Biochemist: The target is an O-methyltransferase from Flavobacteriaceae, and the design is a 69-residue minibinder.

Target sequence: MNIYEINTTEHTLDILNNDAKKDFIRIGKGLVKSAFRPMQPIDFKHTYLPVSREQGQVMRQLIVENDCKTIVEFGTSFGISTIYLADAARQTSGKVVTTELLENKAEKATHNIEDAGLSDYVDVRIGDAMETLKHFDKPIDFLFLDGWKDLYLPLFKLLEPRFHKNTLIYADNMDMSGTHNYASYVLEKGNVYSTKSIHNGKAYLTKYL

Starting binder: SEEERIHEEFLEIARGLVNEFKRLRGSLSEEEIENFREKIRYLKEYFLRKVPGGEFAERMRELARQVLN

Here is the predicted structure of the unmutated complex.
Amino acid sequence: MNIYEINTTEHTLDILNNDAKKDFIRIGKGLVKSAFRPMQPIDFKHTYLPVSREQGQVMRQLIVENDCKTIVEFGTSFGISTIYLADAARQTSGKVVTTELLENKAEKATHNIEDAGLSDYVDVRIGDAMETLKHFDKPIDFLFLDGWKDLYLPLFKLLEPRFHKNTLIYADNMDMSGTHNYASYVLEKGNVYSTKSIHNGKAYLTKYL
Amino acid sequence: SEEERIHEEFLEIARGLVNEFKRLRGSLSEEEIENFREKIRYLKEYFLRKVPGGEFAERMRELARQVLN
């Protein structure tokens, strides 16, 4: 990885993170329209909901240090976290498979990943993650959970047969409602998984033992 | 600052939602009430995750308390 590639990736991340600051307004307006029905992914069609720069850097470092080659992301959104993961995959000669329910988000993410110079390292899949990853058949080195929280546990179980010794699972938003079933599953299986709460409870880092 | 203006706007949107809930509560089903409470819980959790302390955080907690308690 050369200095030109580093600058292009960081420049794209700077642009996207600056625009993501307006998520406060996007979220407020999105939920006003649907105040009395259950929240749905469409309510967030215009929001980034990004990992922090610190979280992105930690995931990039974990991938490189552990020579992770097969990386799966649940929740592409507009591609901020995907760019962190793909930049690491460029260094390990790996690939990121990422899935996003909303077509408008997946299309923008594809453009943002291209602007970052990382298209060769990313496969963006559009649709329900339980369908787009249903037949995933490669050993998974790193799994990032950051999509619709009700799906964390079902998707984890779908992909669990592809885990191996030292597979890493990073689950974001563990300080928010909706993650209890996932949290209970990985914490109760302490003989299979080693789980650490990180970033002041905002994320879980889990390792398959 | 721009950041402060964004936080203020967020809290005004949240206040508007809380006020509408109070006005409509008598006509809402139990399911609709719970759906609204879930949305206010989400707004509170989202805001406090990014702004955990100070005046804005206390204002968010107070708005949420009016619905969640």

Where is the site?

Structural biologist: It covers a helical stretch and adjoining loops of the target, roughly K21 to Q55, together with residues including D172 to S177 and K202. Every structure and outcome here is predicted, and none comes from measurement.

Biochemist: What does A14I+Y46L do to the starting binder?

Structural biologist: Predicted affinity rises, making this variant the current lead. In the binder's first helix, I14 just grazes target L31, where alanine had no steady contact. In the second, L46 keeps target F24 and trades I27 for L49 and M176. The swaps come together, so this comparison credits neither alone.

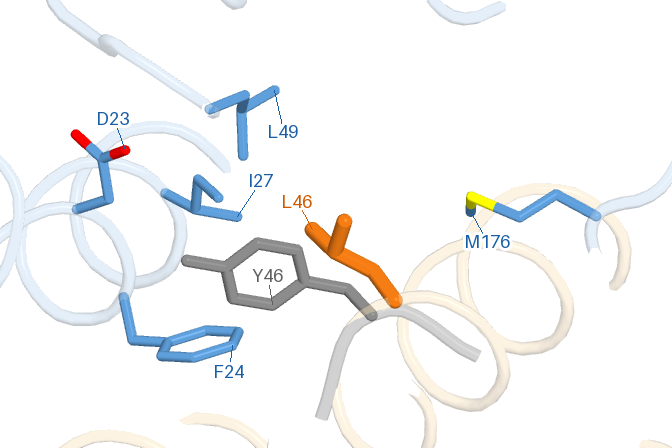
Y46L beside target F24, I27, L49 and M176, with the old side chain gray, the new one orange and target residues blue. Only one of the repeated predictions is pictured each time, with dashes for its possible hydrogen bonds; some don't hold up in repeat predictions, and the text doesn't count them.

Biochemist: What about F47A?

Structural biologist: It ranks about the same and is not kept. Alanine in the second helix hardly reaches target F24, which the phenylalanine rested against. Binder L46 also loses F24, but binder I6 and F56 pick it up, which may compensate.

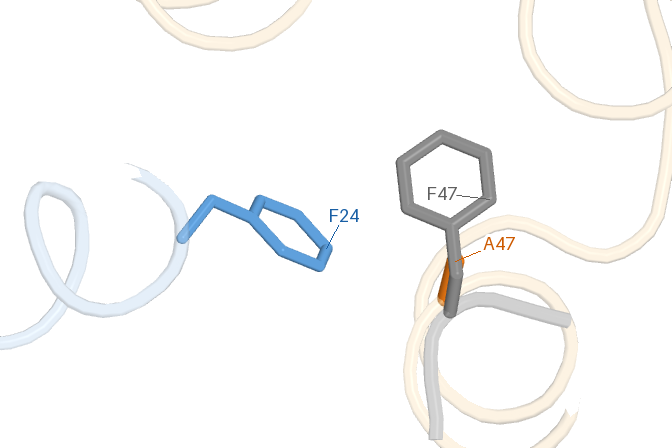
F47A beside target F24.

Biochemist: How does F36L+E45Q fare?

Structural biologist: Predicted affinity is essentially unchanged, so the lead stays. Binder L36 still meets target F36 but loses A35. Q45 keeps target M176 and exchanges hydrogen bonds to S177 for one to the D175 backbone, plausibly an even trade.

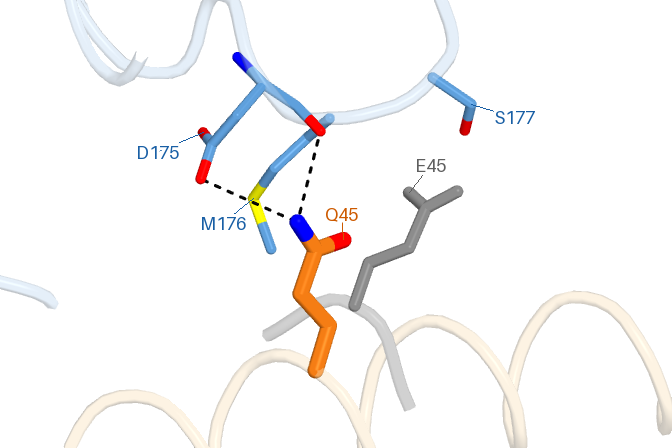
E45Q with target D175, M176 and S177.

Biochemist: And Y42I+E45T, both in the second helix?

Structural biologist: The pair is computed to be neutral and is set aside. I42 retains target M39 and M176 but loses F44, while T45 keeps M176 without bonding to S177. Binder E38 now hydrogen-bonds to that serine, perhaps offsetting the loss.

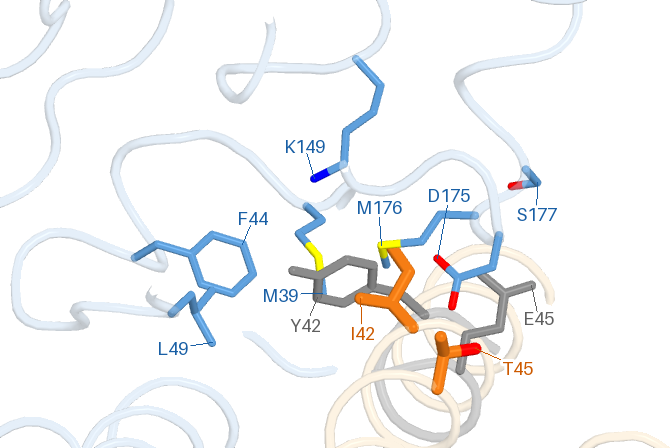
Y42I+E45T among target M39, F44, M176 and S177.

Biochemist: What happens with E9I+F10Q in the first helix?

Structural biologist: Predicted affinity falls sharply, and the lead stands. Position 9 shifts from target I25 to F24, and Q10 keeps F24 but loses G28. Nearby, binder I6 lets go of target K22 and I25, and binder H7 of F24. A polar amide probably replaces an aromatic ring poorly on this hydrophobic surface, though either swap could contribute.

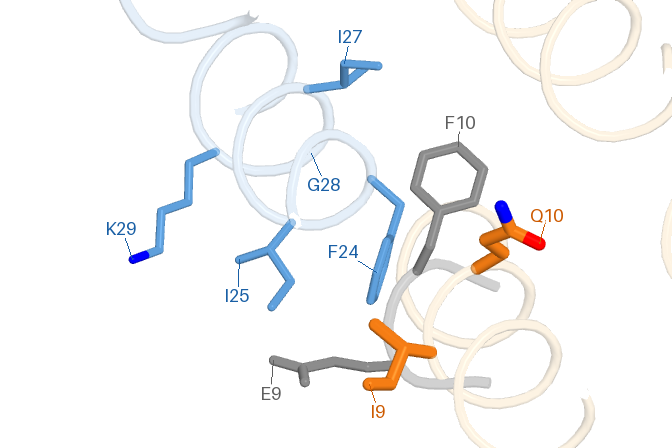
E9I+F10Q with target F24, I25 and G28.

Biochemist: What is the effect of R5E?

Structural biologist: The ranking hardly moves, and the swap is not carried forward. Neither side chain at this first-helix position makes a lasting target contact, which likely explains why reversing the charge matters so little.

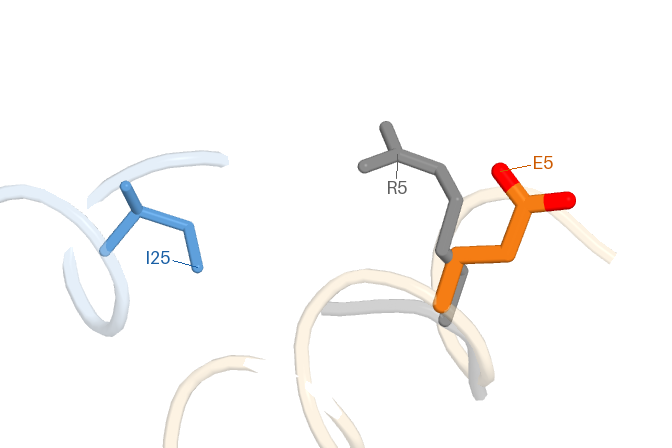
R5E shown with target I25.

Biochemist: And N35V?

Structural biologist: Predicted affinity stays level, so N35 remains in the second helix. Valine cannot make asparagine's hydrogen bond to the backbone of target F36, but it lies against the same loop residues, F36, R37 and P38. That bond appears dispensable.

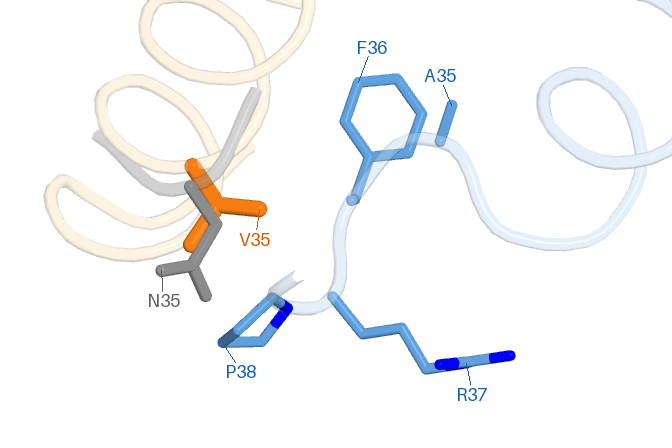
N35V against target F36, R37 and P38.

Biochemist: How does K39M+L43W compare?

Structural biologist: It ranks far worse and is dropped. Binder K39 lays its hydrocarbon stem against target L31, A35 and M39 while hydrogen-bonding to the backbone of S34 and R37. Methionine has no amino group to donate those bonds, and keeps only L31 and A35. W43 adds target I27 and F44 to leucine's L31 contact. The lost bonds or tryptophan's bulk could be responsible.

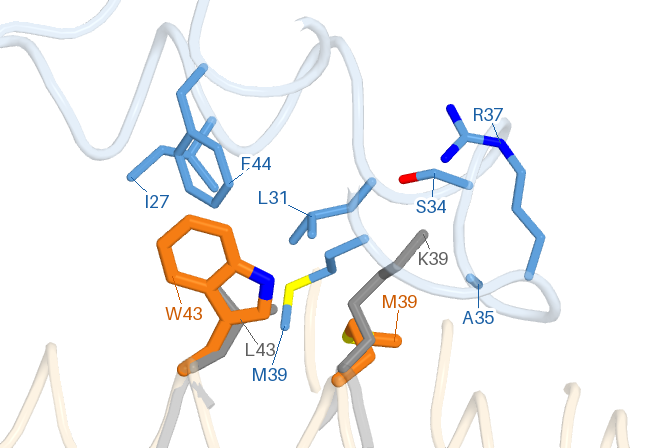
K39M+L43W with target I27, L31, S34, R37 and F44.

Biochemist: What about L46Y+F47A?

Structural biologist: Predicted affinity increases, and this becomes the current lead, carrying A14I+F47A relative to the start. The restored Y46 keeps target F24 and L49 and regains I27 in place of M176. A47 only brushes target F24, which binder I6 and F56 now contact. Since F47A alone is neutral on the same lead, the gain points to tyrosine, whose ring may cover this patch better than leucine. That also suggests, indirectly, that A14I drives the earlier gain.

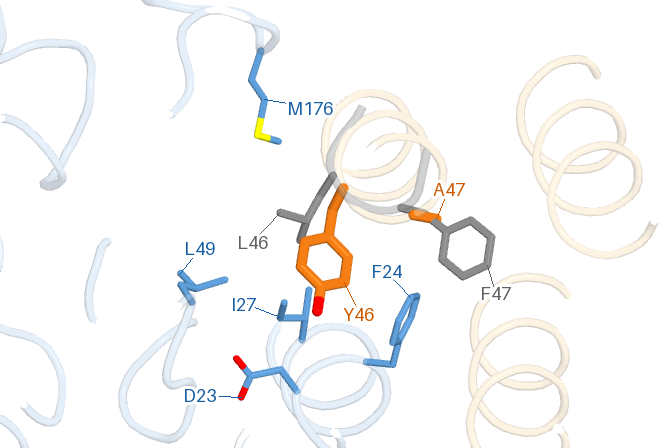
L46Y+F47A with target F24, I27, L49 and M176.

Biochemist: What does K39I+R49W do?

Structural biologist: It is computed to be strongly unfavorable, so the lead holds. I39 preserves the nonpolar contacts but loses the bonds to the target's S34 and R37 backbone. Binder R49, late in the second helix, forms salt bridges with target D172 and D175, whereas tryptophan merely touches K202. Binder E45 also loses target M176 and S177. Both swaps remove polar pairings, so the cost cannot be assigned to one.

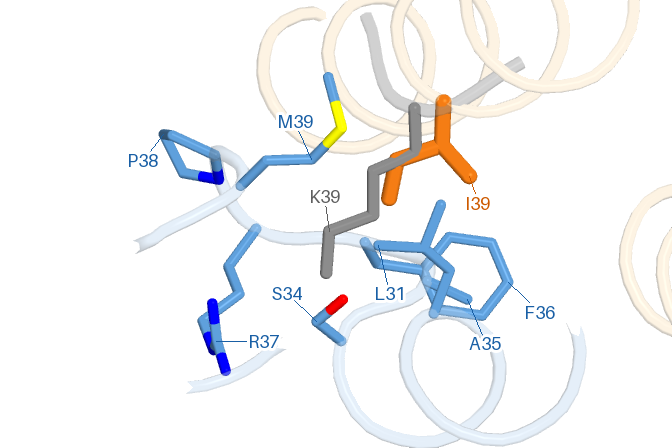
K39I with target L31, S34, A35, R37 and M39.

Biochemist: And E32V+A47I?

Structural biologist: Predicted affinity decreases, and neither swap is kept. V32 touches target F36 as glutamate does, and I47 restores fuller contact with target F24, while binder E45 loses target M176. Other contacts appear, including a salt bridge from binder K39 to target D43, so the contacts do not readily explain the decline.

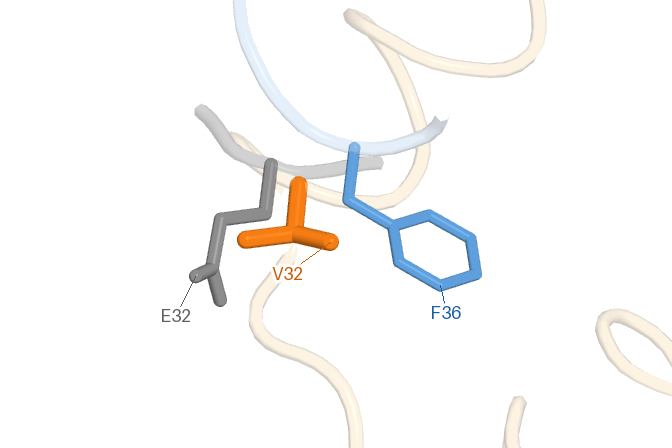
E32V beside target F36.

Biochemist: How does K50W fare?

Structural biologist: This variant ranks better and becomes the current lead. Lysine, near the end of the second helix, contacts only target F24. Tryptophan keeps that and extends to target P50 and S52, although binder Y46 loses target L49. The broad indole ring probably helps by spanning the target's helix and the neighboring loop.

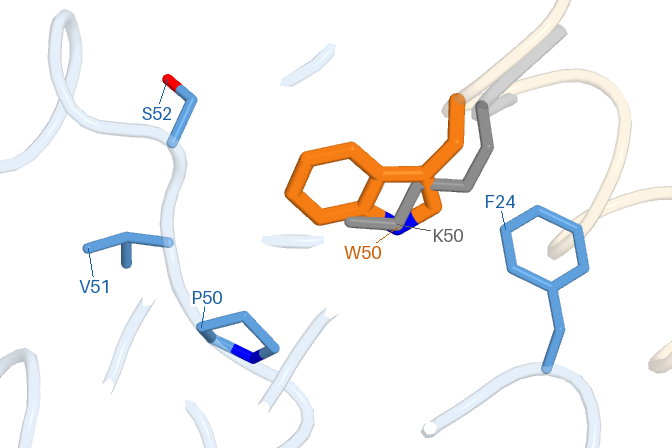
K50W with target F24, P50 and S52.

Biochemist: What about F10I?

Structural biologist: Predicted affinity falls steeply, so F10 stays. Both side chains meet target F24, and binder Y42 and L43 even gain target I27, so the contacts alone do not account for it. My inference is that a flat aromatic ring fits against F24 in a way that a smaller, branched side chain cannot.

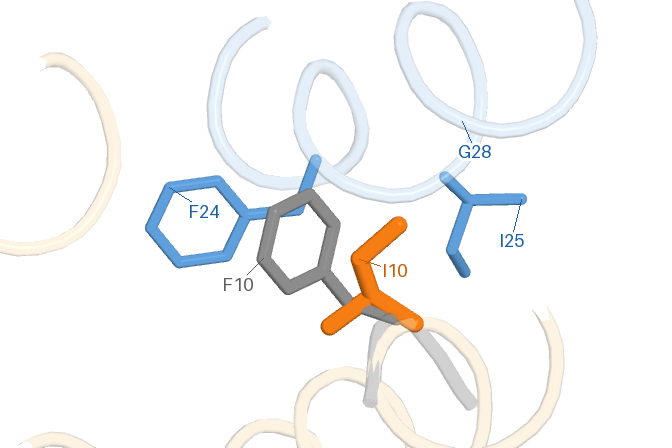
F10I with target F24, I25 and G28.

Biochemist: What comes of E9M+Y46F?

Structural biologist: The pair is computed to be unfavorable and is left out. M9 rests on target I25 just as glutamate does. F46 keeps target F24 and I27 and adds D23 and L49. Losing the glutamate's charge or the tyrosine's hydroxyl might matter, but the contacts show no clear cause.

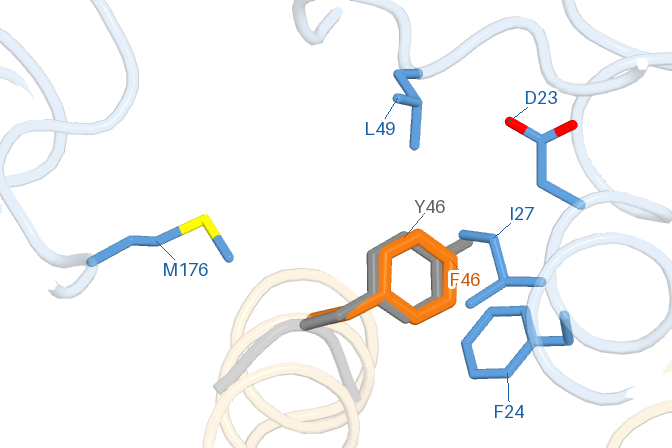
Y46F with target D23, F24, I27 and L49.

Biochemist: And F10L+R49Q?

Structural biologist: It ranks far worse, leaving the lead unchanged. L10 still touches target F24. Q49 keeps target K202 but gives up the salt bridges to D172 and D175 and a hydrogen bond to N173, and binder E45 loses its bonds to target S177. Both the missing ring and the missing charge are plausible causes, and this variant does not separate them.

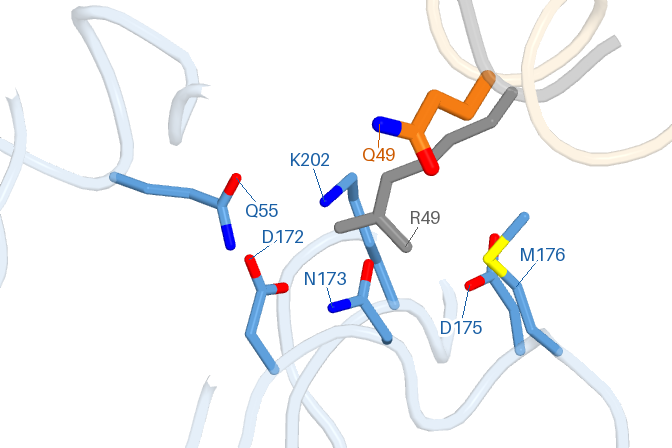
R49Q with target D172, N173, D175 and K202.

Biochemist: Which design is best overall?

Structural biologist: The one carrying A14I+F47A+K50W. It ranks far better than the start, and its interface is predicted with confidence.

Final binder: SEEERIHEEFLEIIRGLVNEFKRLRGSLSEEEIENFREKIRYLKEYALRWVPGGEFAERMRELARQVLN

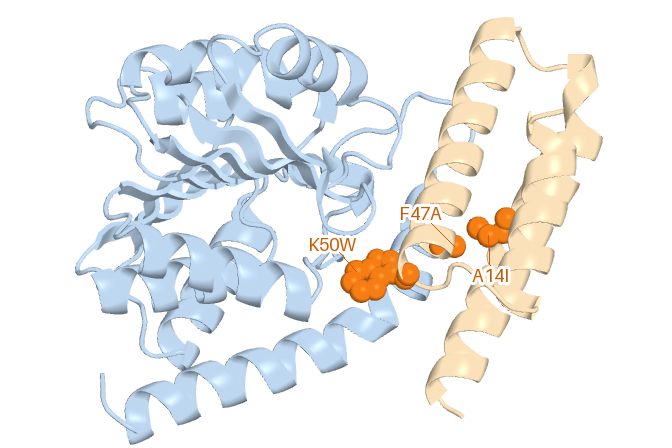
The whole final complex, with the target pale blue, the binder pale orange and side chains that differ from the start as orange spheres.

Biochemist: So what does this target want from a binder?

Structural biologist: The predictions favor aromatic side chains around target F24: phenylalanine at binder position 10, tyrosine at 46 and tryptophan at 50. Alanine suffices at 47, and isoleucine at 14, near target L31, may help. They also favor keeping binder K39 to bond with the backbone of target S34 and R37, and binder R49 to pair with target D172 and D175, although that evidence comes only from paired swaps. Binder positions 5, 35, 36, 42 and 45 tolerate the replacements tried, without benefit.

The changes to avoid are removing the ring at position 10 and putting uncharged side chains at 39 or 49, since every variant that does so has much lower predicted affinity. Extra hydrophobic bulk is no general remedy: it appears useful where it reaches new surface while leaving the polar anchors in place.